# Fitting a helical minibinder to an ArsR-family regulator

The site on this ArsR-family transcriptional regulator from Betaproteobacteria mixes oily side chains with charged ones. A binder must cover the former without crowding them, and without cutting the latter off from water or a polar partner. Every structure here is computed, and every verdict on binding comes from a prediction of the interface, with nothing measured.

Target sequence: MDKLWSDKEIEQTAYRFKAVAHPLRLAIVCLLADGERSVGDICEAVGTTQPNITQHLLVLHNQKLLKSRKEINRVYYAINDRRLTEIIGMLQGIYCA

Starting binder, 80 residues with three helices: MKKETKEEKKKKFREFLEFVKEVAKRALKVGIEKGKKEALAAGAALGVLAWIFFYDDDEFFEELKKLLKELKELRKELKN

Modelled complex:
């Protein structure tokens, strides 16, 4: 059967939708639209525990929405792509303000 | 397995944008009017999804930005 959307495309889309369609993860993504932040800074800004924030960051990272880099004592996260950053900045003004 | 033509990609892309537009508007209205954080999250997730689906297409990127500007205006109306 010929479909407009492949089963793989549908499944991948659903996983990525699920990763962002969560209030706490949306808050993280909107925070990062302004630039890179350490896990500690994200935790303070969102107002939750560091283990909880780490779990959400891993979900977003595994879906390729975030990238990370490690310094000696800190892990930093940023939005993975410049065009994605622009879209998220616009979404922040619409849905997160 | 069929190779997708440029015209099929454009049709797929426009259908998806229209779907995104309708659902994103409804999610925004519900989120603002009823204070539903989950609806706001769903609307924002849909915007991210629209980008991910066609991220390397300059025309789609500009069309998505036009849609987001329209949603911004709708938000202003809803706050009245």

Each trial mutates the baseline, the best binder so far.

## 1. Positions 16, 41 and 55

The binder takes arginine in place of Phe16, threonine in place of Ala41 and tryptophan in place of Tyr55. Phe16 rests on the target's Trp5, while Ala41 and Tyr55 only graze its Leu26 and Arg83. Prediction places the variant below the baseline, with no reliable pose. Losing an aromatic partner for Trp5 may matter, but the mutations cannot be separated.

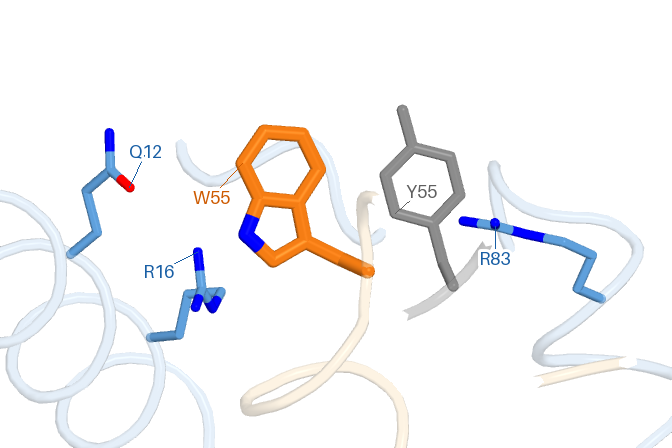
Tryptophan in place of Tyr55 near target Gln12, Arg16 and Arg83, with the old side chain gray, the new one orange and target residues blue. Each close-up shows one of several predicted models, with close polar atoms joined by dashes; a bond that most other predictions lack is treated as absent in the text.

## 2. Position 42

Glutamate goes in place of Ala42, a helix 2 residue that brushes the target's Phe17. The mutation appears detrimental to predicted binding. Its pose is uncertain, but a carboxylate beside an aromatic ring plausibly loses water without gaining a partner.

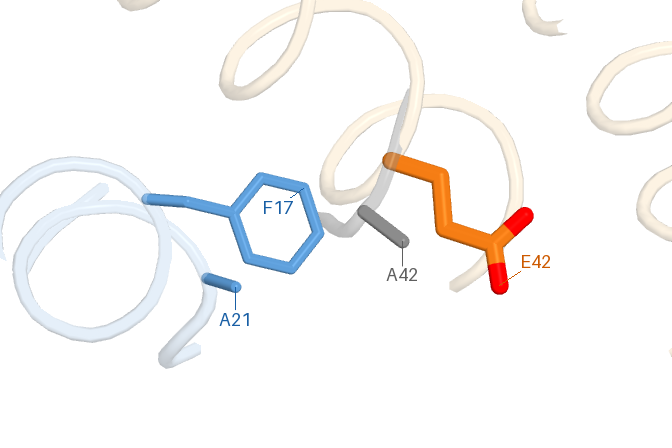
Glutamate in place of Ala42, with target Phe17 and Ala21.

## 3. Positions 4 and 24

Leucine goes in place of Glu4, which has no lasting target contact, and serine in place of Ala24, whose backbone hydrogen-bonds to the target's Tyr95. Placed in the baseline, the pair shifts predicted binding unfavorably. No dependable pose emerges, and the old contacts do not explain the loss.

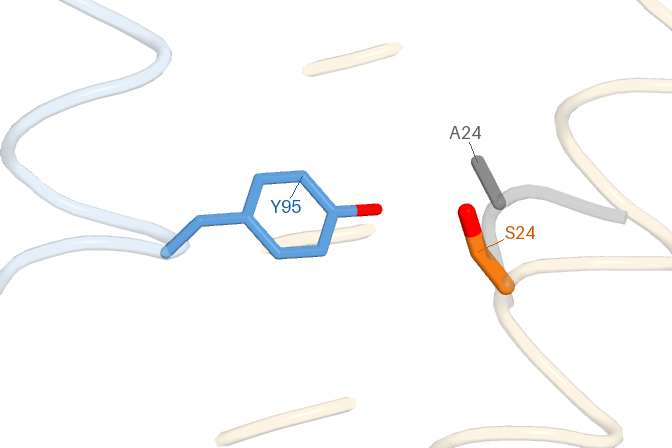
Serine in place of Ala24, laid onto the baseline's pose beside target Tyr95.

## 4. Positions 37, 40 and 41

Helix 2 is altered by leucine in place of Lys37, alanine in place of Leu40 and leucine in place of Ala41. Lys37 makes no regular contact, Leu40 lies against the target's Tyr95, and Ala41 skims its Leu26. The binder's predicted grip is loosened, and its placement becomes unclear. The mutations could uncover Tyr95 while crowding the neighboring surface.

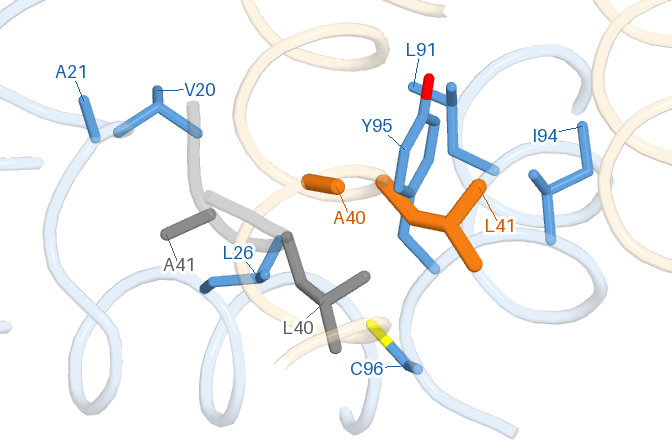
Leucine in place of Ala41 and alanine in place of Leu40, laid onto the baseline's pose near target Leu26 and Tyr95.

## 5. Position 72

Glutamate goes in place of Lys72, which lightly touches the target's Ile94 from helix 3. The prediction: likely a poorer binder than the baseline, without a settled pose. So faint a contact explains little, though negative charge may be unwelcome near the carbonyls ending the target's helix.

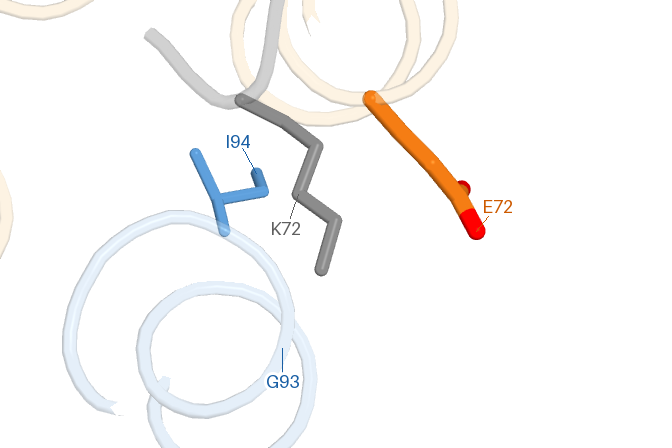
Glutamate in place of Lys72, with target Gly93 and Ile94.

## 6. Position 53

Arginine goes in place of Phe53, which leans on the target's Trp5 from the end of helix 2. The variant shows poorer predicted binding and no trustworthy pose. In this baseline, a flexible charged chain may substitute poorly for contact between rings.

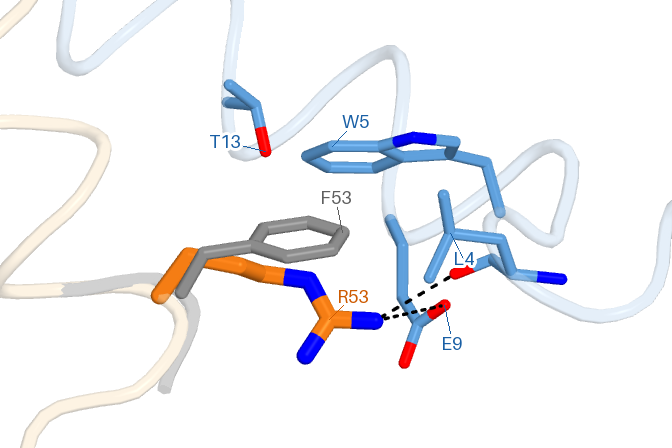
Arginine in place of Phe53, with target Leu4, Trp5, Glu9 and Thr13.

## 7. Positions 49 and 53

Arginine goes in place of Leu49, which covers the target's Thr13 and Phe17, and leucine in place of Phe53, a partner of its Trp5. Prediction puts the pair far below the baseline, with the pose unresolved. Burying a charge against Phe17 is a plausible cost, although the smaller residue at 53 may contribute.

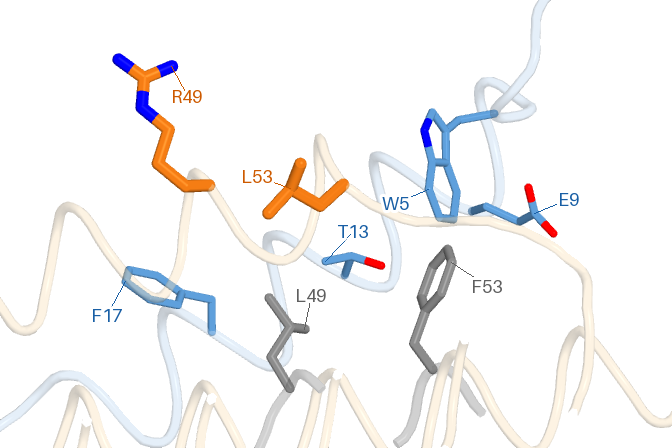
Arginine in place of Leu49 and leucine in place of Phe53, laid onto the baseline's pose near target Trp5, Thr13 and Phe17.

## 8. Position 40

Phenylalanine goes in place of Leu40, which sits against the target's Tyr95. It appears harmful to predicted binding, and no clear pose results. With these neighbors, the rigid ring may fit less easily than leucine.

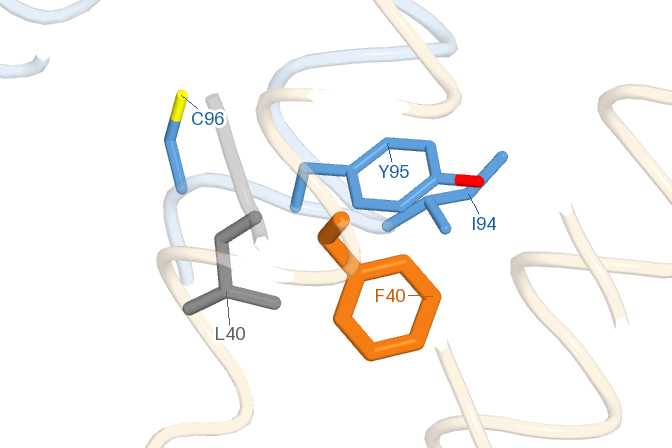
Phenylalanine in place of Leu40, laid onto the baseline's pose beside target Ile94, Tyr95 and Cys96.

## 9. Positions 45 and 47

Leucine goes in place of Ala45, which nestles among the target's Phe17, Val20 and Ala21, and tryptophan in place of Gly47, which just reaches its Ile87 and Leu91. Together they shift predicted binding sharply for the worse, leaving no credible pose. Either larger side chain could hold helix 2 away from the target.

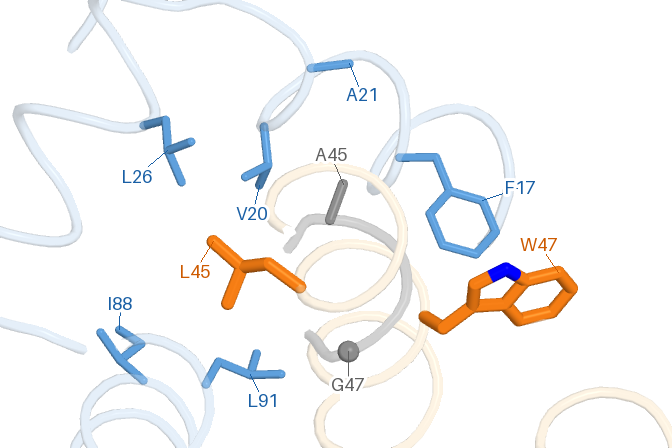
Leucine in place of Ala45 and tryptophan in place of Gly47, with target Phe17, Val20, Ala21 and Leu91.

## 10. Positions 40, 47 and 51

The binder is altered by phenylalanine in place of Leu40, isoleucine in place of Gly47 and tyrosine in place of Trp51. On the target, Leu40 meets Tyr95, Gly47 grazes Ile87 and Leu91, and Trp51 lies on Asp81, Leu84 and Ile87. The predicted grip is greatly tightened, and all three mutations enter the baseline.

Phe40 stays on the target's Tyr95, Ile47 packs against its Leu91, and Tyr51 hydrogen-bonds to its Asp81 while contacting Arg83 and Leu84. Elsewhere, the binder's Glu38, Ala44 and Lys69 gain contacts with target Pro23, Leu91 and Met90, respectively. The binder's Lys12 loses target Trp5 and its salt bridge to Glu9, and Ile52 loses target Leu65.

Isoleucine probably fills space that glycine leaves empty, and tyrosine offers the aspartate a hydroxyl partner. Since Phe40 alone fares worse, the gain seems to need one or both of these, but neither is isolated.

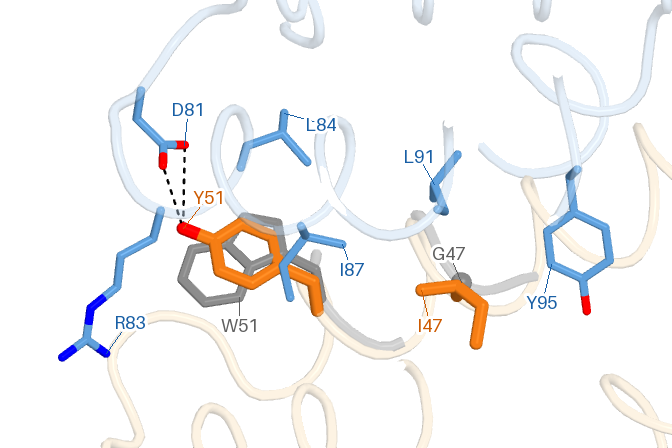
Tyrosine in place of Trp51 and isoleucine in place of Gly47, with target Asp81, Arg83, Leu84 and Leu91.

## 11. Positions 24, 51 and 65

Valine goes in place of Ala24, phenylalanine in place of Tyr51 and asparagine in place of Lys65. The old residues hydrogen-bond to the target's Tyr95 and Asp81 and form a salt bridge with its Glu86, respectively. The prediction: likely a much poorer binder, with no firm pose. Phenylalanine lacks the hydroxyl and asparagine the charge, so two polar links are probably lost together.

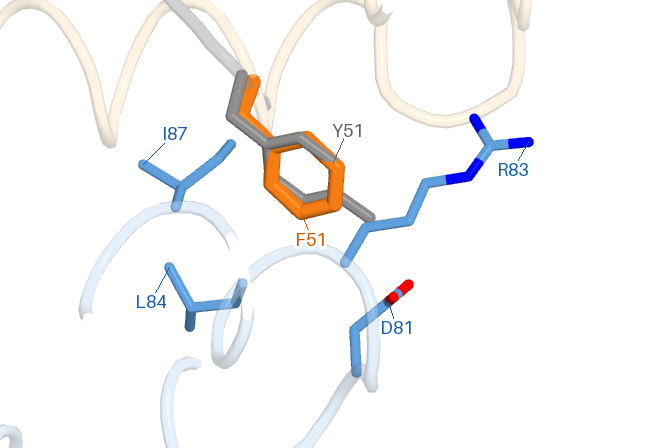
Phenylalanine in place of Tyr51, with target Asp81, Arg83, Leu84 and Ile87.

## 12. Positions 19, 53 and 56

Tyrosine goes in place of both Phe19 and Phe53, and methionine in place of Asp56. Phe19 has no persistent target contact, Phe53 touches the target's Trp5, and Asp56 brushes its Arg83. The variant shows much poorer predicted binding and an indefinite pose. These contacts do not account for so large a drop.

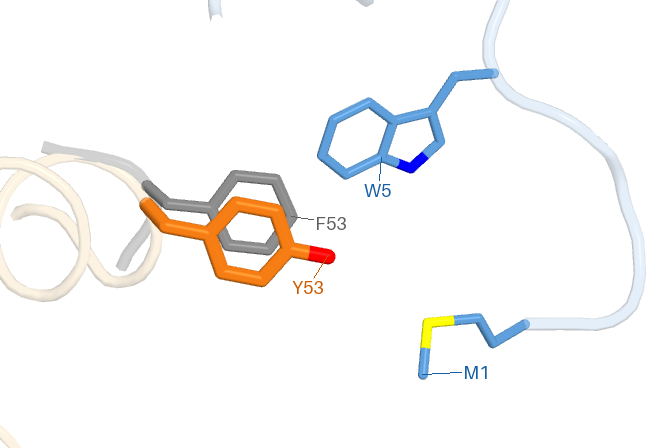
Tyrosine in place of Phe53, with target Met1 and Trp5.

## 13. Positions 42 and 44

Aspartate goes in place of Ala42, which skims the target's Phe17 and Ala21, and serine in place of Ala44, which fits against its Leu26, Leu91 and Tyr95. Prediction ranks the pair far below the baseline and cannot place it reliably. Both bring polar groups to a nonpolar surface, and the result agrees with glutamate at 42 in trial 2.

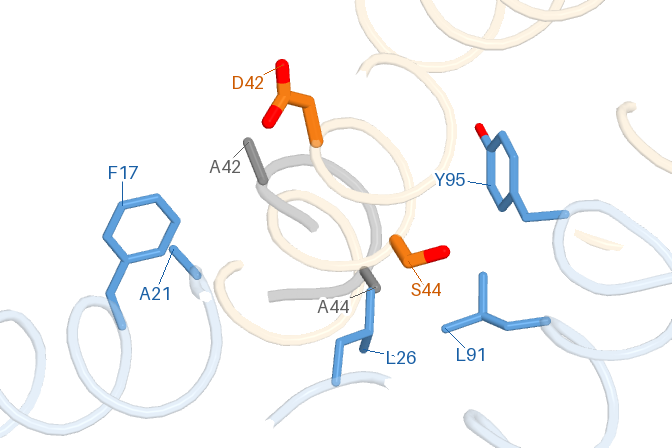
Serine in place of Ala44 and aspartate in place of Ala42, with target Phe17, Ala21, Leu26, Leu91 and Tyr95.

## 14. Position 28

Valine goes in place of Leu28, which spans the target's Ile94 and Tyr95 from helix 1. The mutation appears unfavorable for predicted binding. Val28 keeps Tyr95 but loses Ile94, and the binder's Leu68 slips off target Leu91. Valine is probably too short to cover this patch.

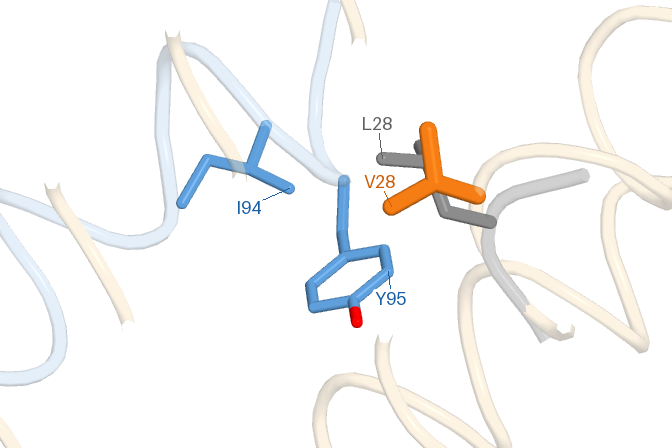
Valine in place of Leu28, with target Ile94 and Tyr95.

## 15. Positions 28, 45 and 53

Valine goes in place of Leu28, and leucine in place of both Ala45 and Phe53. On the target, Leu28 covers Ile94 and Tyr95, Ala45 meets Phe17, Val20 and Ala21, and Phe53 touches Trp5. In the baseline, these mutations shift predicted binding strongly downward, and the pose is undetermined. The drop exceeds that of Val28 alone; crowding at 45 would fit trial 9, but Leu53 is also suspect.

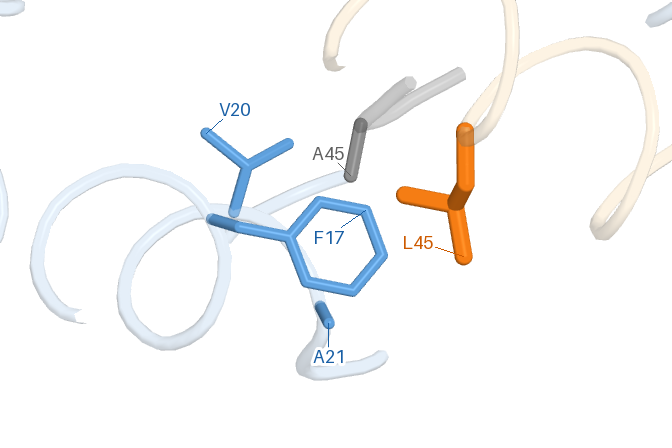
Leucine in place of Ala45, with target Phe17, Val20 and Ala21.

## 16. Position 48

The binder is altered by leucine in place of Val48, which contacts the target's Val20 from helix 2. Its predicted grip is thereby tightened, and Leu48 joins the baseline.

Leucine keeps Val20 and also reaches the target's Leu65, Ile88 and Leu91, suggesting that it fills a hydrophobic hollow too deep for valine. The binder's Lys12 regains target Trp5 and Glu9, and Lys11 picks up Leu4, while Leu49 and Phe61 lose target Thr13 and Glu86.

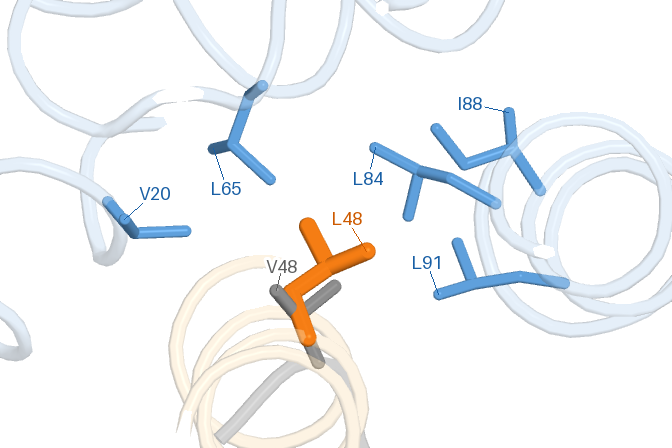
Leucine in place of Val48, with target Val20, Leu65, Leu84, Ile88 and Leu91.

## 17. Positions 24 and 52

Serine goes in place of Ala24, whose backbone bonds to the target's Tyr95, and leucine in place of Ile52, which touches its Leu65. The prediction: likely a better binder than the baseline, so both are kept.

Ser24 preserves the backbone hydrogen bond, and Leu52 contacts the target's Arg16 as well as Leu65. Branching farther from the backbone may help leucine reach arginine's aliphatic stem. Serine also features in the poorer variant of trial 3, but neither mutation is tested alone.

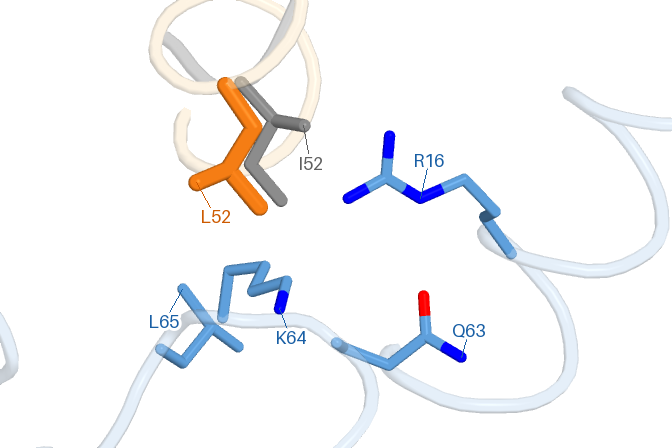
Leucine in place of Ile52, with target Arg16, Gln63, Lys64 and Leu65.

## 18. Positions 18, 53 and 66

Lysine goes in place of Glu18, arginine in place of Phe53 and glutamate in place of Lys66. Only Phe53 has a steady target contact, now with Thr13. The variant shows essentially unchanged predicted binding, and the baseline stays.

Arg53 only brushes the target's Trp5 and Glu9, the other two remain clear of the target, and the binder's Lys69 loses target Met90. Compared with trial 6, stronger packing elsewhere may make the ring dispensable, or the accompanying charge swaps may compensate.

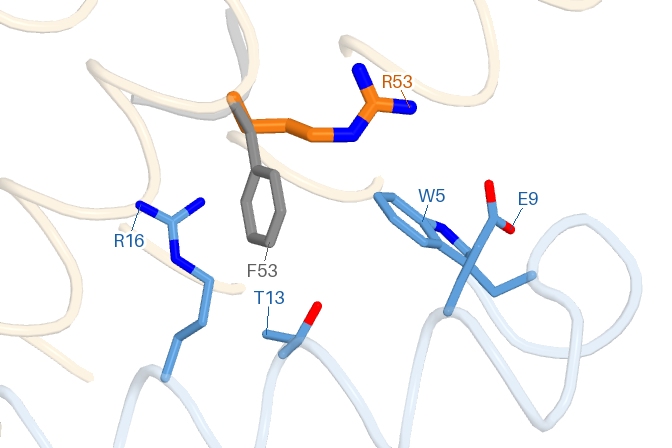
Arginine in place of Phe53, with target Trp5, Glu9, Thr13 and Arg16.

## 19. Positions 16 and 61

Leucine goes in place of Phe16, which rests on the target's Trp5, and tryptophan in place of Phe61, which lies on its Arg83 and Ile87. Prediction places the pair far below the baseline.

Leu16 scarcely reaches Trp5. Trp61 adds target Glu86 to its contacts, but the binder's Lys65 loses its salt bridge to that residue. The binder's Tyr51 gains target Ile87, while Glu38 loses Pro23. Weaker cover of Trp5 and displacement of the salt bridge could both contribute.

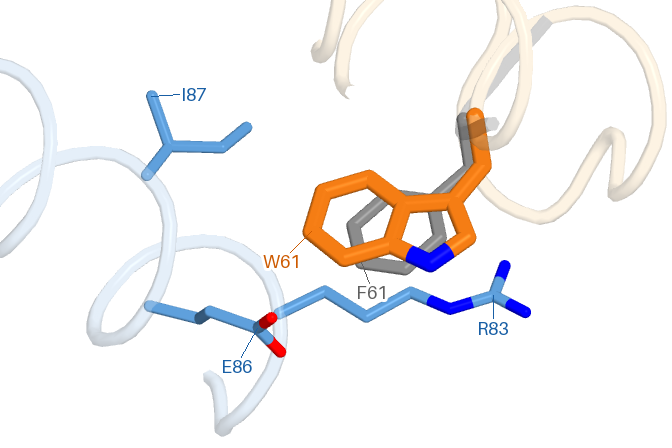
Tryptophan in place of Phe61, with target Arg83, Glu86 and Ile87.

## What the predictions favor

The best design comes from trial 17 and carries Ser24, Phe40, Ile47, Leu48, Tyr51 and Leu52. It is predicted to bind far better than the start, with a confidently modelled interface.

Final sequence: MKKETKEEKKKKFREFLEFVKEVSKRALKVGIEKGKKEAFAAGAALILLAYLFFYDDDEFFEELKKLLKELKELRKELKN

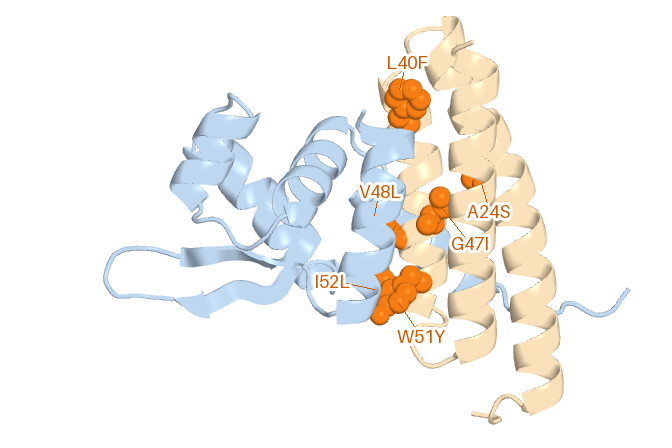
The final complex, with the target pale blue, the binder pale orange and side chains that differ from the start as orange spheres.

The predictions favor a helix 2 whose nonpolar side chains match the depth of the target's surface. Alanines at 42, 44 and 45 suit the close approach to target Phe17, Val20, Ala21 and Leu26. Leucine at 48, the only gain isolated to one mutation, reaches target Leu65, Ile88 and Leu91. Ile47 on target Leu91, Leu52 beside Arg16 and Tyr51 bonded to Asp81 are favored within their combinations, while Phe40 and Ser24 have no demonstrated benefit of their own.

Around this core, the predictions favor keeping the binder's Leu28 on target Ile94 and Tyr95, Phe16 on Trp5, Leu49 on Phe17 and Phe61 on Ile87. The binder's Lys12, Asp58 and Lys65 supply salt bridges to target Glu9, Arg83 and Glu86. Position 53 depends on context.

The clearest things to avoid are an acid at 42 or 72 and a shorter side chain at 28. Evidence from combined mutations also argues against bulk at 45, tryptophan at 47 or 61, polarity at 44, charge at 49 and removing the polar partners of target Asp81 and Glu86.